# Designing a minibinder for Cetobacterium thioredoxin

Our target is thioredoxin from Cetobacterium: MDMKTLYSAGMNFDAFMGTGIKSERDRIPKNYSRITMTEDEINIVKNIEKKINFLVSGEPWCMDFQLNVTVLKKFCELNPNFDMAIITKARGEKFLKPLMEVEEFKVPFIVPLTEEFEVCGDIFVERPKEIKKFVYEDVKMDYLKGQYLNETIKDLIEMITKK

We start from this minibinder: MTEREEEFVARVSELLRRAGVTDPALRRASALHMLEQFERYGIEGEDEESRNILAARAADDALVLLSD

Predicted complex (target, then binder):
């Protein structure tokens, strides 16, 4: 299965979360309300002229997915050049992992693609880079409360602005 | 396993049977594998409707993993 076919099989954010149970869907408004972007960050996202197709592997139950992909959803709302397709973890492990040639596969797994479905930036895997500098248990409670969403915003901006 | 975990395994197994997985041992092994995937999330606090939805999603993922 190639990248284009895999992308075409994905669901947009609202459709994907619509397959979730109530406890999964109910978290989205709270996570979304925790996103605080500066005016500079908003303008950077809005002013990207290239089209980006974000292929995401994740799960509605995954807290890392809910925190970080909700930020990406906001980016897609700010810029009509951005699109998103979400596949389950199982489909990501079976079909996306071999295409990316990675040894480990953790969700969310976010890949920026061109209109031709070629990788065009750094990937985002699981958690923002700043969290990965710590022993997770030391930052877990603050992270799950959304206190590191600024780092997710930073990493996703680096992804979309990378040459 | 708890009663709800046994219920989950039974439901996934039945959905796999309906989808054409004829080997009972394979159905059970696949269902147990899918239960393990929910370990960190858990099914104990969810109502019956939600548990049925989770089982249906698990069966679909199991069919993806079984496909070759």
């Amino acid at each position: 299965m190639d990248m284009k076919t895999l992308y075409s099989a994905g669901m947009n954010f609202d459709a994907f979360m619509g397959t979730g149970i109530k406890s999964e869907r109910d978290r989205i408004p709270k996570n979304y309300s925790r996103i605080t972007m500066t005016e500079d960050e908003i303008n950077i996202v809005k002013n990207i002229e290239k089209k980006i197709n974000f292929l995401v592997s994740g799960e509605p139950w995954c807290m890392d997915f809910q925190l970080n992909v909700t930020v990406l959803k906001k980016f897609c709302e700010l810029n009509p050049n951005f699109d998103m397709a979400i596949i389950t973890k199982a489909r990501g492990e079976k079909f996306l992992k071999p295409l990316m040639e990675v040894e480990e596969f953790k969700v969310p797994f976010i890949v920026p693609l061109t209109e031709e479905f070629e990788v065009c930036g750094d990937i985002f895997v699981e958690r923002p880079k700043e969290i990965k500098k710590f022993v997770y248990e030391d930052v877990k409670m603050d992270y799950l409360k959304g206190q590191y969403l600024n780092e997710t915003i930073k990493d996703l901006i680096e992804m979309i602005t990378k040459k | 396993m708890t009663e709800r975990e046994e219920e989950f395994v039974a439901r996934v197994s039945e959905l796999l049977r309906r989808a054409g997985v004829t080997d009972p041992a394979l159905r059970r092994a696949s269902a147990l594998h899918m239960l393990e995937q929910f370990e960190r999330y858990g099914i104990e606090g969810e109502d019956e409707e939600s548990r049925n939805i989770l089982a249906a999603r698990a069966a679909d993922d199991a069919l993806v993993l079984l496909s070759d």

Every structure and binding effect we discuss is inferred by computation, and none has been observed experimentally.

## Along the binder's third helix

We begin with Ser50Ala + Arg57Asn, both in the binder's third helix. Ser50 lies against target Ile21, while Arg57 forms a salt bridge with target Glu24 and rests on Pro60. This pair of mutations is predicted to strongly disfavor binding. No reliable bound arrangement emerges. Losing the salt bridge is a plausible cause, but we cannot separate the two changes, and we keep the starting sequence.

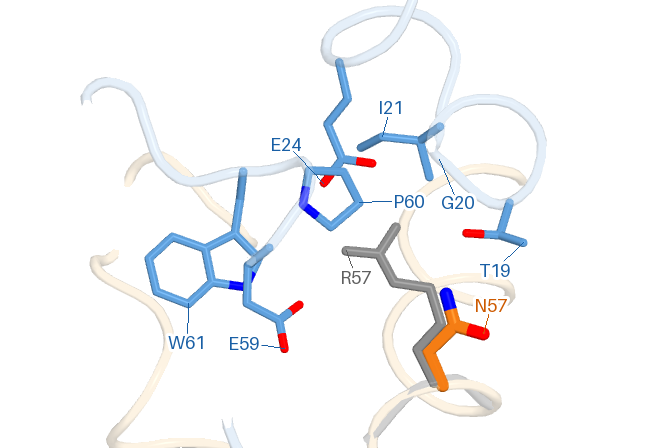
Arg57Asn laid onto the earlier pose near target Ile21, Glu24 and Pro60, with the old side chain in gray, the new one in orange and target residues in blue. Each close-up shows one of several predicted models, with close polar atoms joined by dashes; the text goes by what most predictions agree on, which may be fewer bonds.

Leu65Tyr comes at the far end of that helix, where leucine touches target Ala90 and makes a backbone hydrogen bond with Lys94. If we make this mutation, predicted binding is better. Tyrosine keeps Ala90 and reaches target Glu93, both packing against it and hydrogen bonding to it. A ring with a polar tip seems to suit this spot, even though binder Asp60 and Asp61 lose their salt bridges to target Arg91. This design becomes the parent sequence, the best so far, on which we make further mutations.

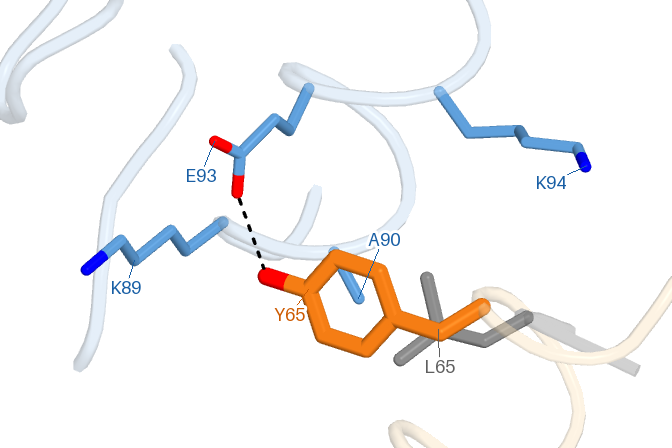
Leu65Tyr beside target Ala90, Glu93 and Lys94.

Now consider Leu54Arg, replacing a leucine that sits against target Ile21. The mutation is a predicted loss for binding. The new arginine touches target Ile21 and Trp61 and pairs with Glu24, but binder Arg57 gives up Glu24 and pairs with Glu59 instead. Binder Glu46 also leaves Ile21. The new salt bridge may simply displace a better one, so leucine stays.

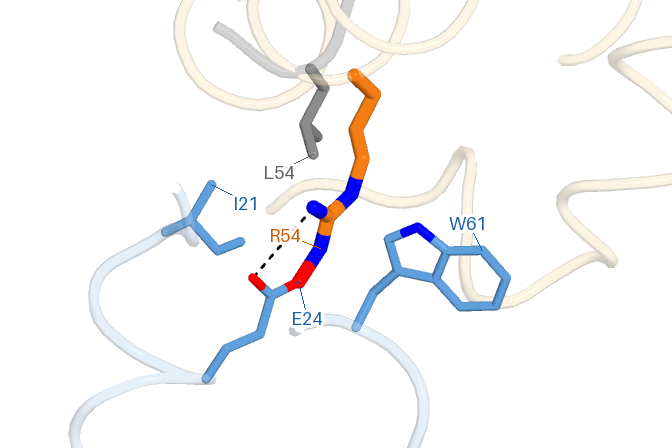
Leu54Arg with target Ile21, Glu24 and Trp61.

The next design is Gln37Phe + Arg57Ile. In the second helix, Gln37 contacts target Trp61 and hydrogen bonds to Lys89. Arg57 engages target Glu24, Pro60 and the backbone of Thr19. Together, the mutations heavily disfavor binding in the model, and the binder finds no convincing placement. Both trade a polar side chain for a hydrophobic one, and either could be responsible.

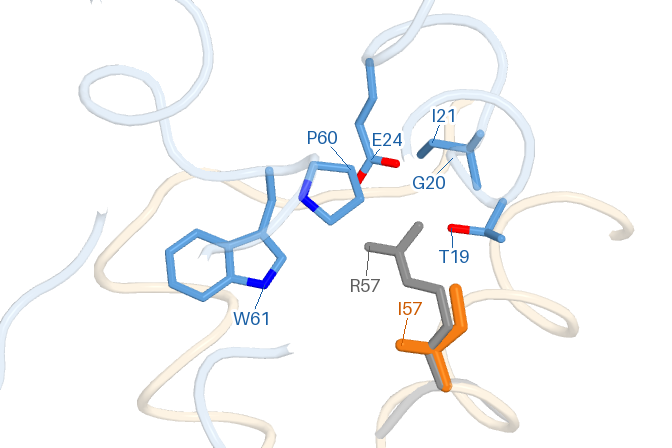
Arg57Ile superimposed on the parent's pose, near target Thr19, Glu24 and Pro60.

Asp61Glu lengthens a binder side chain that touches target Ala90 and lies near the like charge of Glu59. With this mutation, binding is expected to be much poorer. Glutamate adds hydrogen bonds to target Thr88 and the Ala90 backbone, yet remains close to Glu59. The binder shifts, and its Tyr41 and Val64 lose their packing against target Met63 and Lys94, respectively. There may be too little room for the longer side chain.

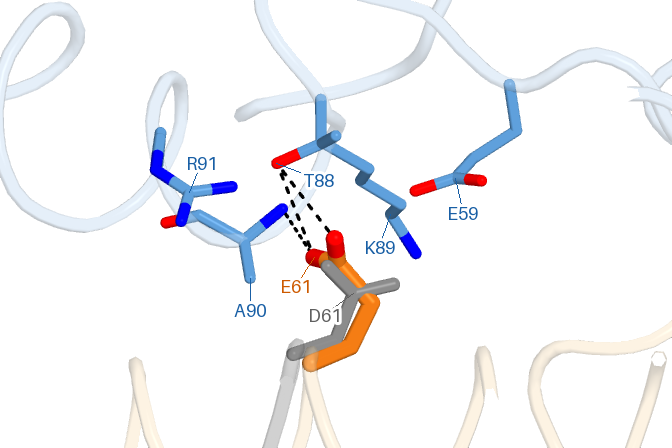
Asp61Glu among target Glu59, Thr88 and Ala90.

## The target's Ile21 to Glu24 stretch

Ser50Asp puts a negative charge where the binder's serine meets target Ile21. This is a computed gain for binding. Aspartate keeps that contact and hydrogen bonds to the backbone of target Lys22, probably anchoring this end of the helix. The pose adjusts: binder Ile53 reaches Gly20, Arg57 reaches Trp61, and Asp60 regains Arg91, while Glu46 lets go of Ile21 and Ser23. We carry Asp50 forward with Tyr65 in the new parent sequence.

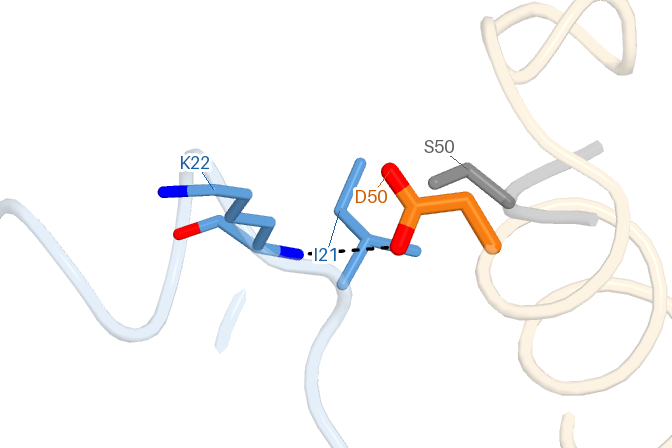
Ser50Asp next to target Ile21 and Lys22.

With Arg57Val, we change only the arginine, which now pairs with target Glu24 and leans on Trp61. The mutation is predicted to sharply disfavor binding. No dependable complex is modelled. Valine has neither the charge nor the reach for Glu24, which suggests that this pairing helps hold the binder in place.

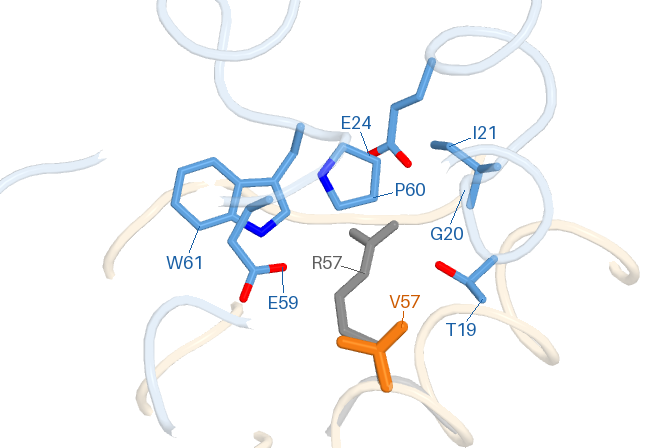
Arg57Val placed on the parent's pose, with target Glu24, Pro60 and Trp61.

Arg57Gln replaces the same contacts with Glu24 and Trp61 by a polar, neutral side chain. If we make it, predicted binding is far poorer. Again the binder has no clear position on the target. Hydrogen bonding ability alone appears insufficient here, so we retain arginine.

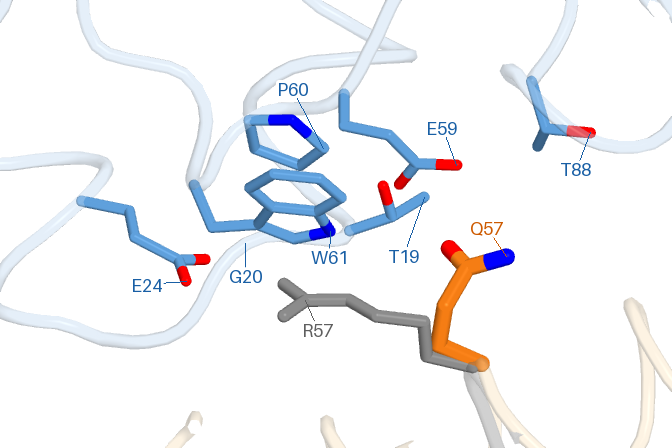
Arg57Gln overlaid on the parent's pose near target Glu24, Glu59 and Trp61.

## Near target Ala90 and Arg91

Next comes Phe38Met + Asp61Ser. In the current parent sequence, Phe38 of the second helix has no consistent target contact, and Asp61 still touches Ala90 close to target Glu59. The combination is a predicted gain for binding. Met38 also makes no lasting contact, and Ser61 only grazes Ala90. Elsewhere, binder Ile43 settles onto target Trp61, and Asp47 and Asp50 form salt bridges with Lys22, although Ile53 leaves Gly20 and Arg57 leaves Trp61. Relief of repulsion from Glu59 is a reasonable explanation, but we cannot credit either mutation alone. Both join the parent sequence.

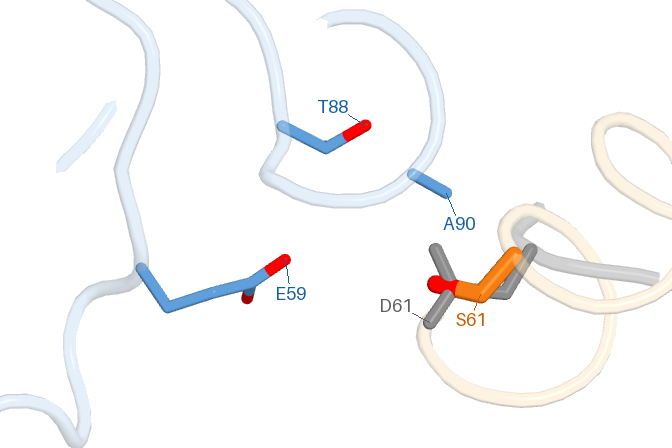
Asp61Ser with target Glu59, Thr88 and Ala90.

Asp60Glu extends the binder residue that forms a salt bridge with target Arg91. In the prediction, this disfavors binding. The salt bridge survives and small contacts appear elsewhere, so the contacts do not explain the result. The more flexible side chain may cost more to hold in place.

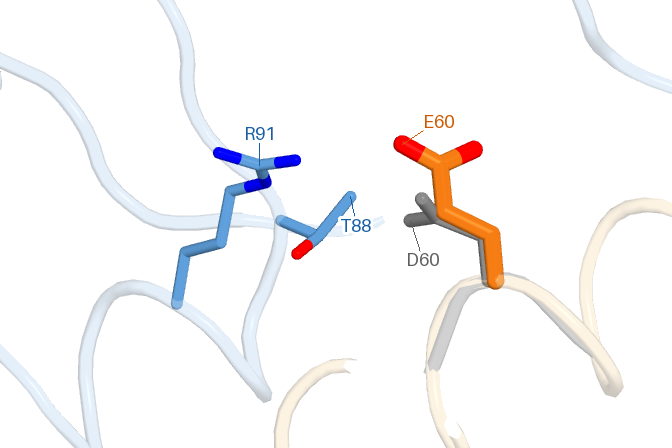
Asp60Glu near target Thr88 and Arg91.

## Around target Ile21, Lys22 and Trp61

Asp50Thr changes a residue that now touches target Ile21 and engages both the backbone and the charge of Lys22. If threonine goes here, binding is expected to be much poorer. Only the Ile21 contact remains at this position. Binder Asp47 also loses Lys22, and Ile43 loses Trp61, so Asp50 may support the neighboring loop's contacts as well as its own.

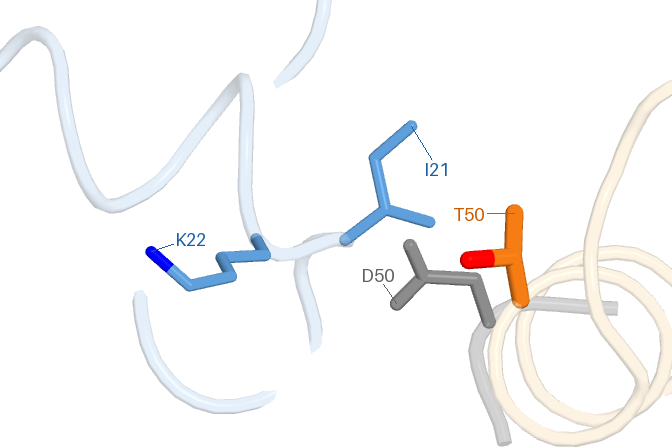
Asp50Thr beside target Ile21 and Lys22.

In that binder loop, Ile43Phe replaces an isoleucine resting on target Trp61. This is a modelled loss for binding. We might imagine the two rings stacking, but phenylalanine makes no sustained contact with the target. Its larger, flat side chain probably cannot take up the same position.

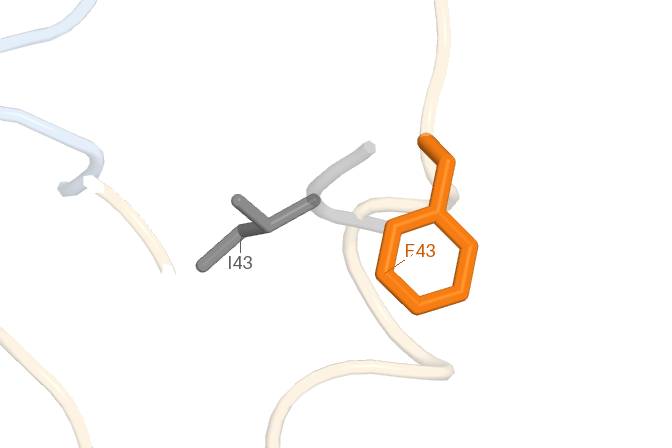
Ile43Phe, with the old binder laid onto the new pose and no target residue near enough to draw.

Ile43Val trims that same Trp61 contact residue by one carbon. Its predicted influence on binding is roughly neutral. Valine still lies against target Trp61, suggesting that a compact, branched hydrophobic group is enough. With no clear advantage, the parent sequence keeps isoleucine.

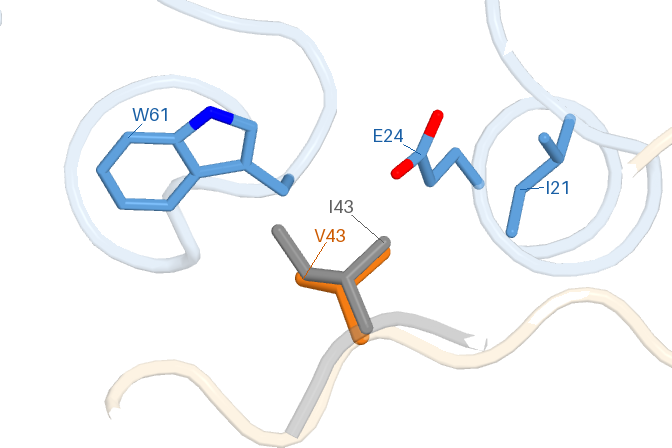
Ile43Val with target Ile21, Glu24 and Trp61.

Back on the third helix, Leu54Phe enlarges the side chain that meets target Ile21. With it, predicted binding is poorer. The ring contacts target Trp61 instead, and binder Tyr41 picks up Ile21 and Glu24. Meanwhile, Ile43 loses Trp61, Asp47 loses Lys22, and Asp50 loses its backbone hydrogen bond to Lys22. Like arginine earlier, a larger residue here seems to unsettle its neighbors.

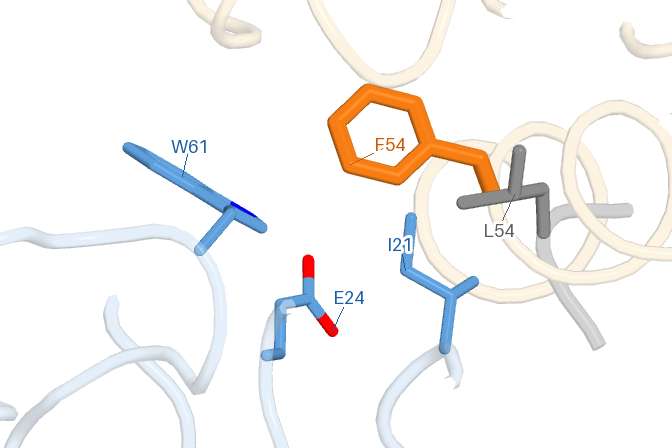
Leu54Phe among target Ile21, Glu24 and Trp61.

Asp50Val puts a purely hydrophobic group in place of the aspartate that contacts target Ile21 and Lys22. It is a large predicted loss for binding. Valine touches Ile21 but cannot make either polar interaction with Lys22. The binder shifts, and its Ile43, Asp47 and Ile53 lose their contacts with Trp61, Lys22 and Ile21, respectively. Packing against Ile21 alone is apparently not enough.

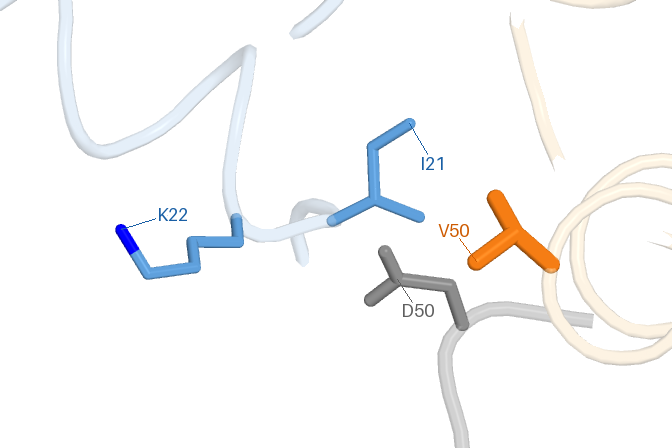
Asp50Val next to target Ile21 and Lys22.

## The third helix between target Lys22 and Arg91

Ser61Leu adds bulk where the binder's serine just brushes target Ala90. The mutation is computed to disfavor binding. Leucine hardly touches Ala90 either, while binder Tyr65 loses that residue, and Tyr41 and Ile43 both lose target Trp61. A new salt bridge from binder Glu49 to target Arg25 does not seem to compensate. The added bulk may alter how the helix sits.

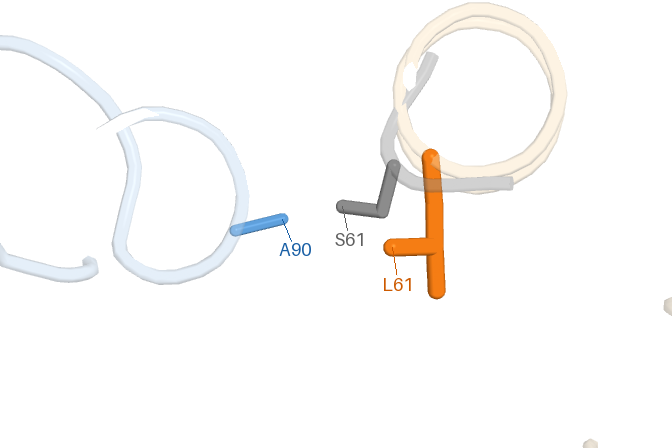
Ser61Leu near target Ala90.

Asp60Ala removes the binder carboxylate that pairs with target Arg91. If we make this change, binding is expected to be poorer. Alanine has no steady partner on the target, so the missing salt bridge is the likely cost. Since glutamate also fared worse, both charge and length seem to matter.

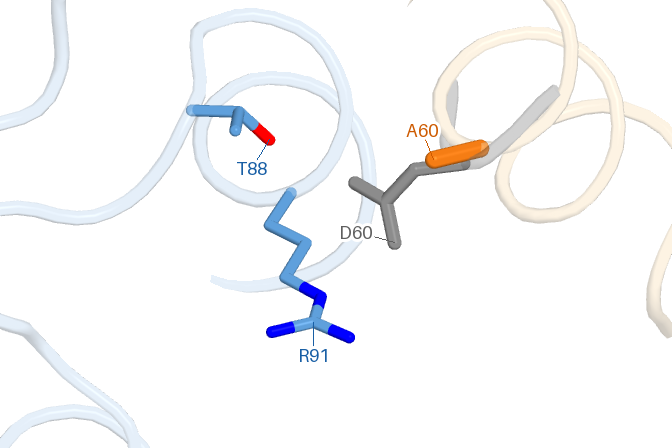
Asp60Ala with target Thr88 and Arg91.

Asp50Asn keeps the shape of the residue contacting target Ile21 and Lys22, but removes its charge. This is a predicted loss for binding, though a smaller one than with threonine or valine. Asparagine preserves the Ile21 contact and the hydrogen bond to the Lys22 backbone, while the salt bridges from binder positions 47 and 50 disappear. We can infer that the hydrogen bond and the charge each contribute.

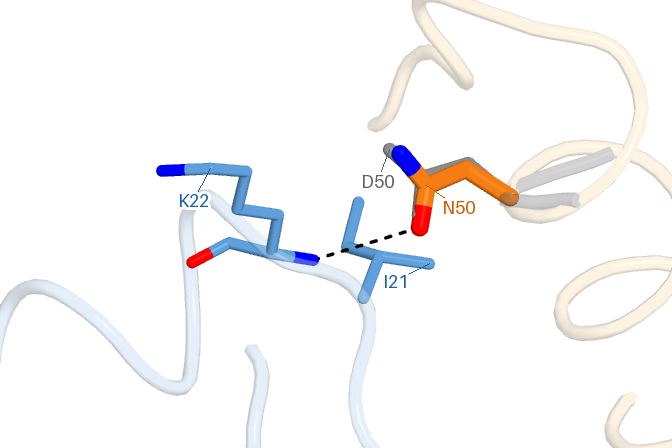
Asp50Asn beside target Ile21 and Lys22.

Ser61Ile places a branched side chain at the binder position that lightly touches target Ala90. It is predicted to strongly disfavor binding. Isoleucine makes no stable contact, and as with leucine, binder Tyr41 and Ile43 lose target Trp61 while Tyr65 loses Ala90. Taken with the glutamate design, this suggests that the position has little tolerance for bulk.

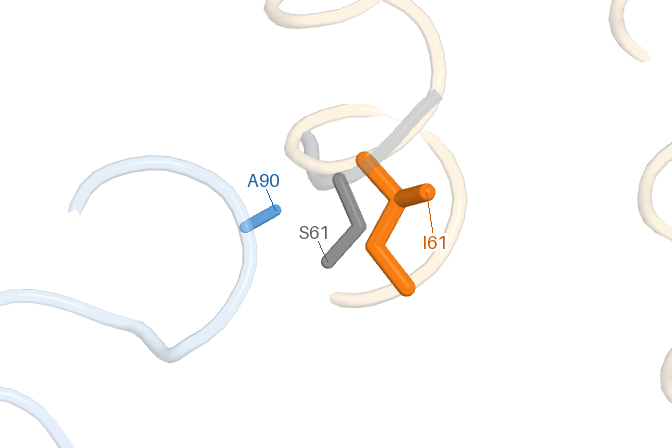
Ser61Ile near target Ala90.

## The interface as a whole

The best design overall carries Phe38Met + Ser50Asp + Asp61Ser + Leu65Tyr. Its predicted binding is far better than that of the starting sequence, and its interface is modelled with confidence.

Here is its sequence: MTEREEEFVARVSELLRRAGVTDPALRRASALHMLEQMERYGIEGEDEEDRNILAARAADSALVYLSD

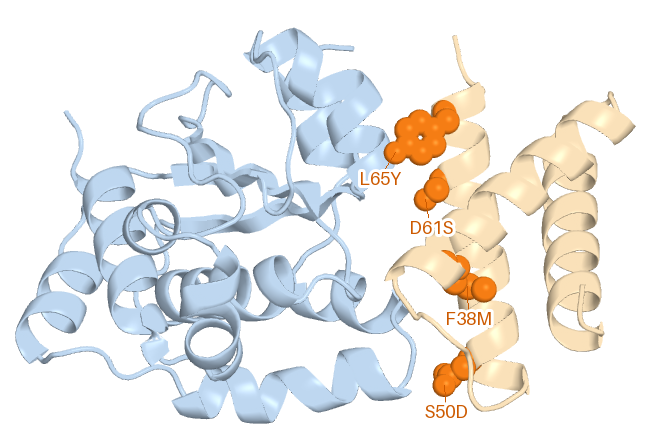
The whole final complex, with the target in pale blue, the binder in pale orange and the side chains that differ from the start as orange spheres.

So what does this target want from a binder? The predictions favor a helix carrying three well-placed charges: Asp50 for the side chain and backbone of target Lys22, Arg57 for Glu24, and Asp60 for Arg91. The loop residue Asp47 adds to the pairing with Lys22.

They also favor closely fitted packing. Binder Ile53 and Leu54 cover target Ile21, while Tyr41 and an isoleucine or valine at 43 meet Trp61. At the other end, binder Val64 lies against target Ala90, Arg91 and Lys94, and Tyr65 offers a ring to Ala90 and a hydrogen bond to Glu93. Binder position 61 appears to suit a small, neutral residue, although serine was introduced only together with Met38.

The predictions argue against removing the charges at binder positions 50, 57 and 60, lengthening Asp60, or putting larger side chains at 43, 54 and 61. A new contact is often not worth having when it displaces the ones around it.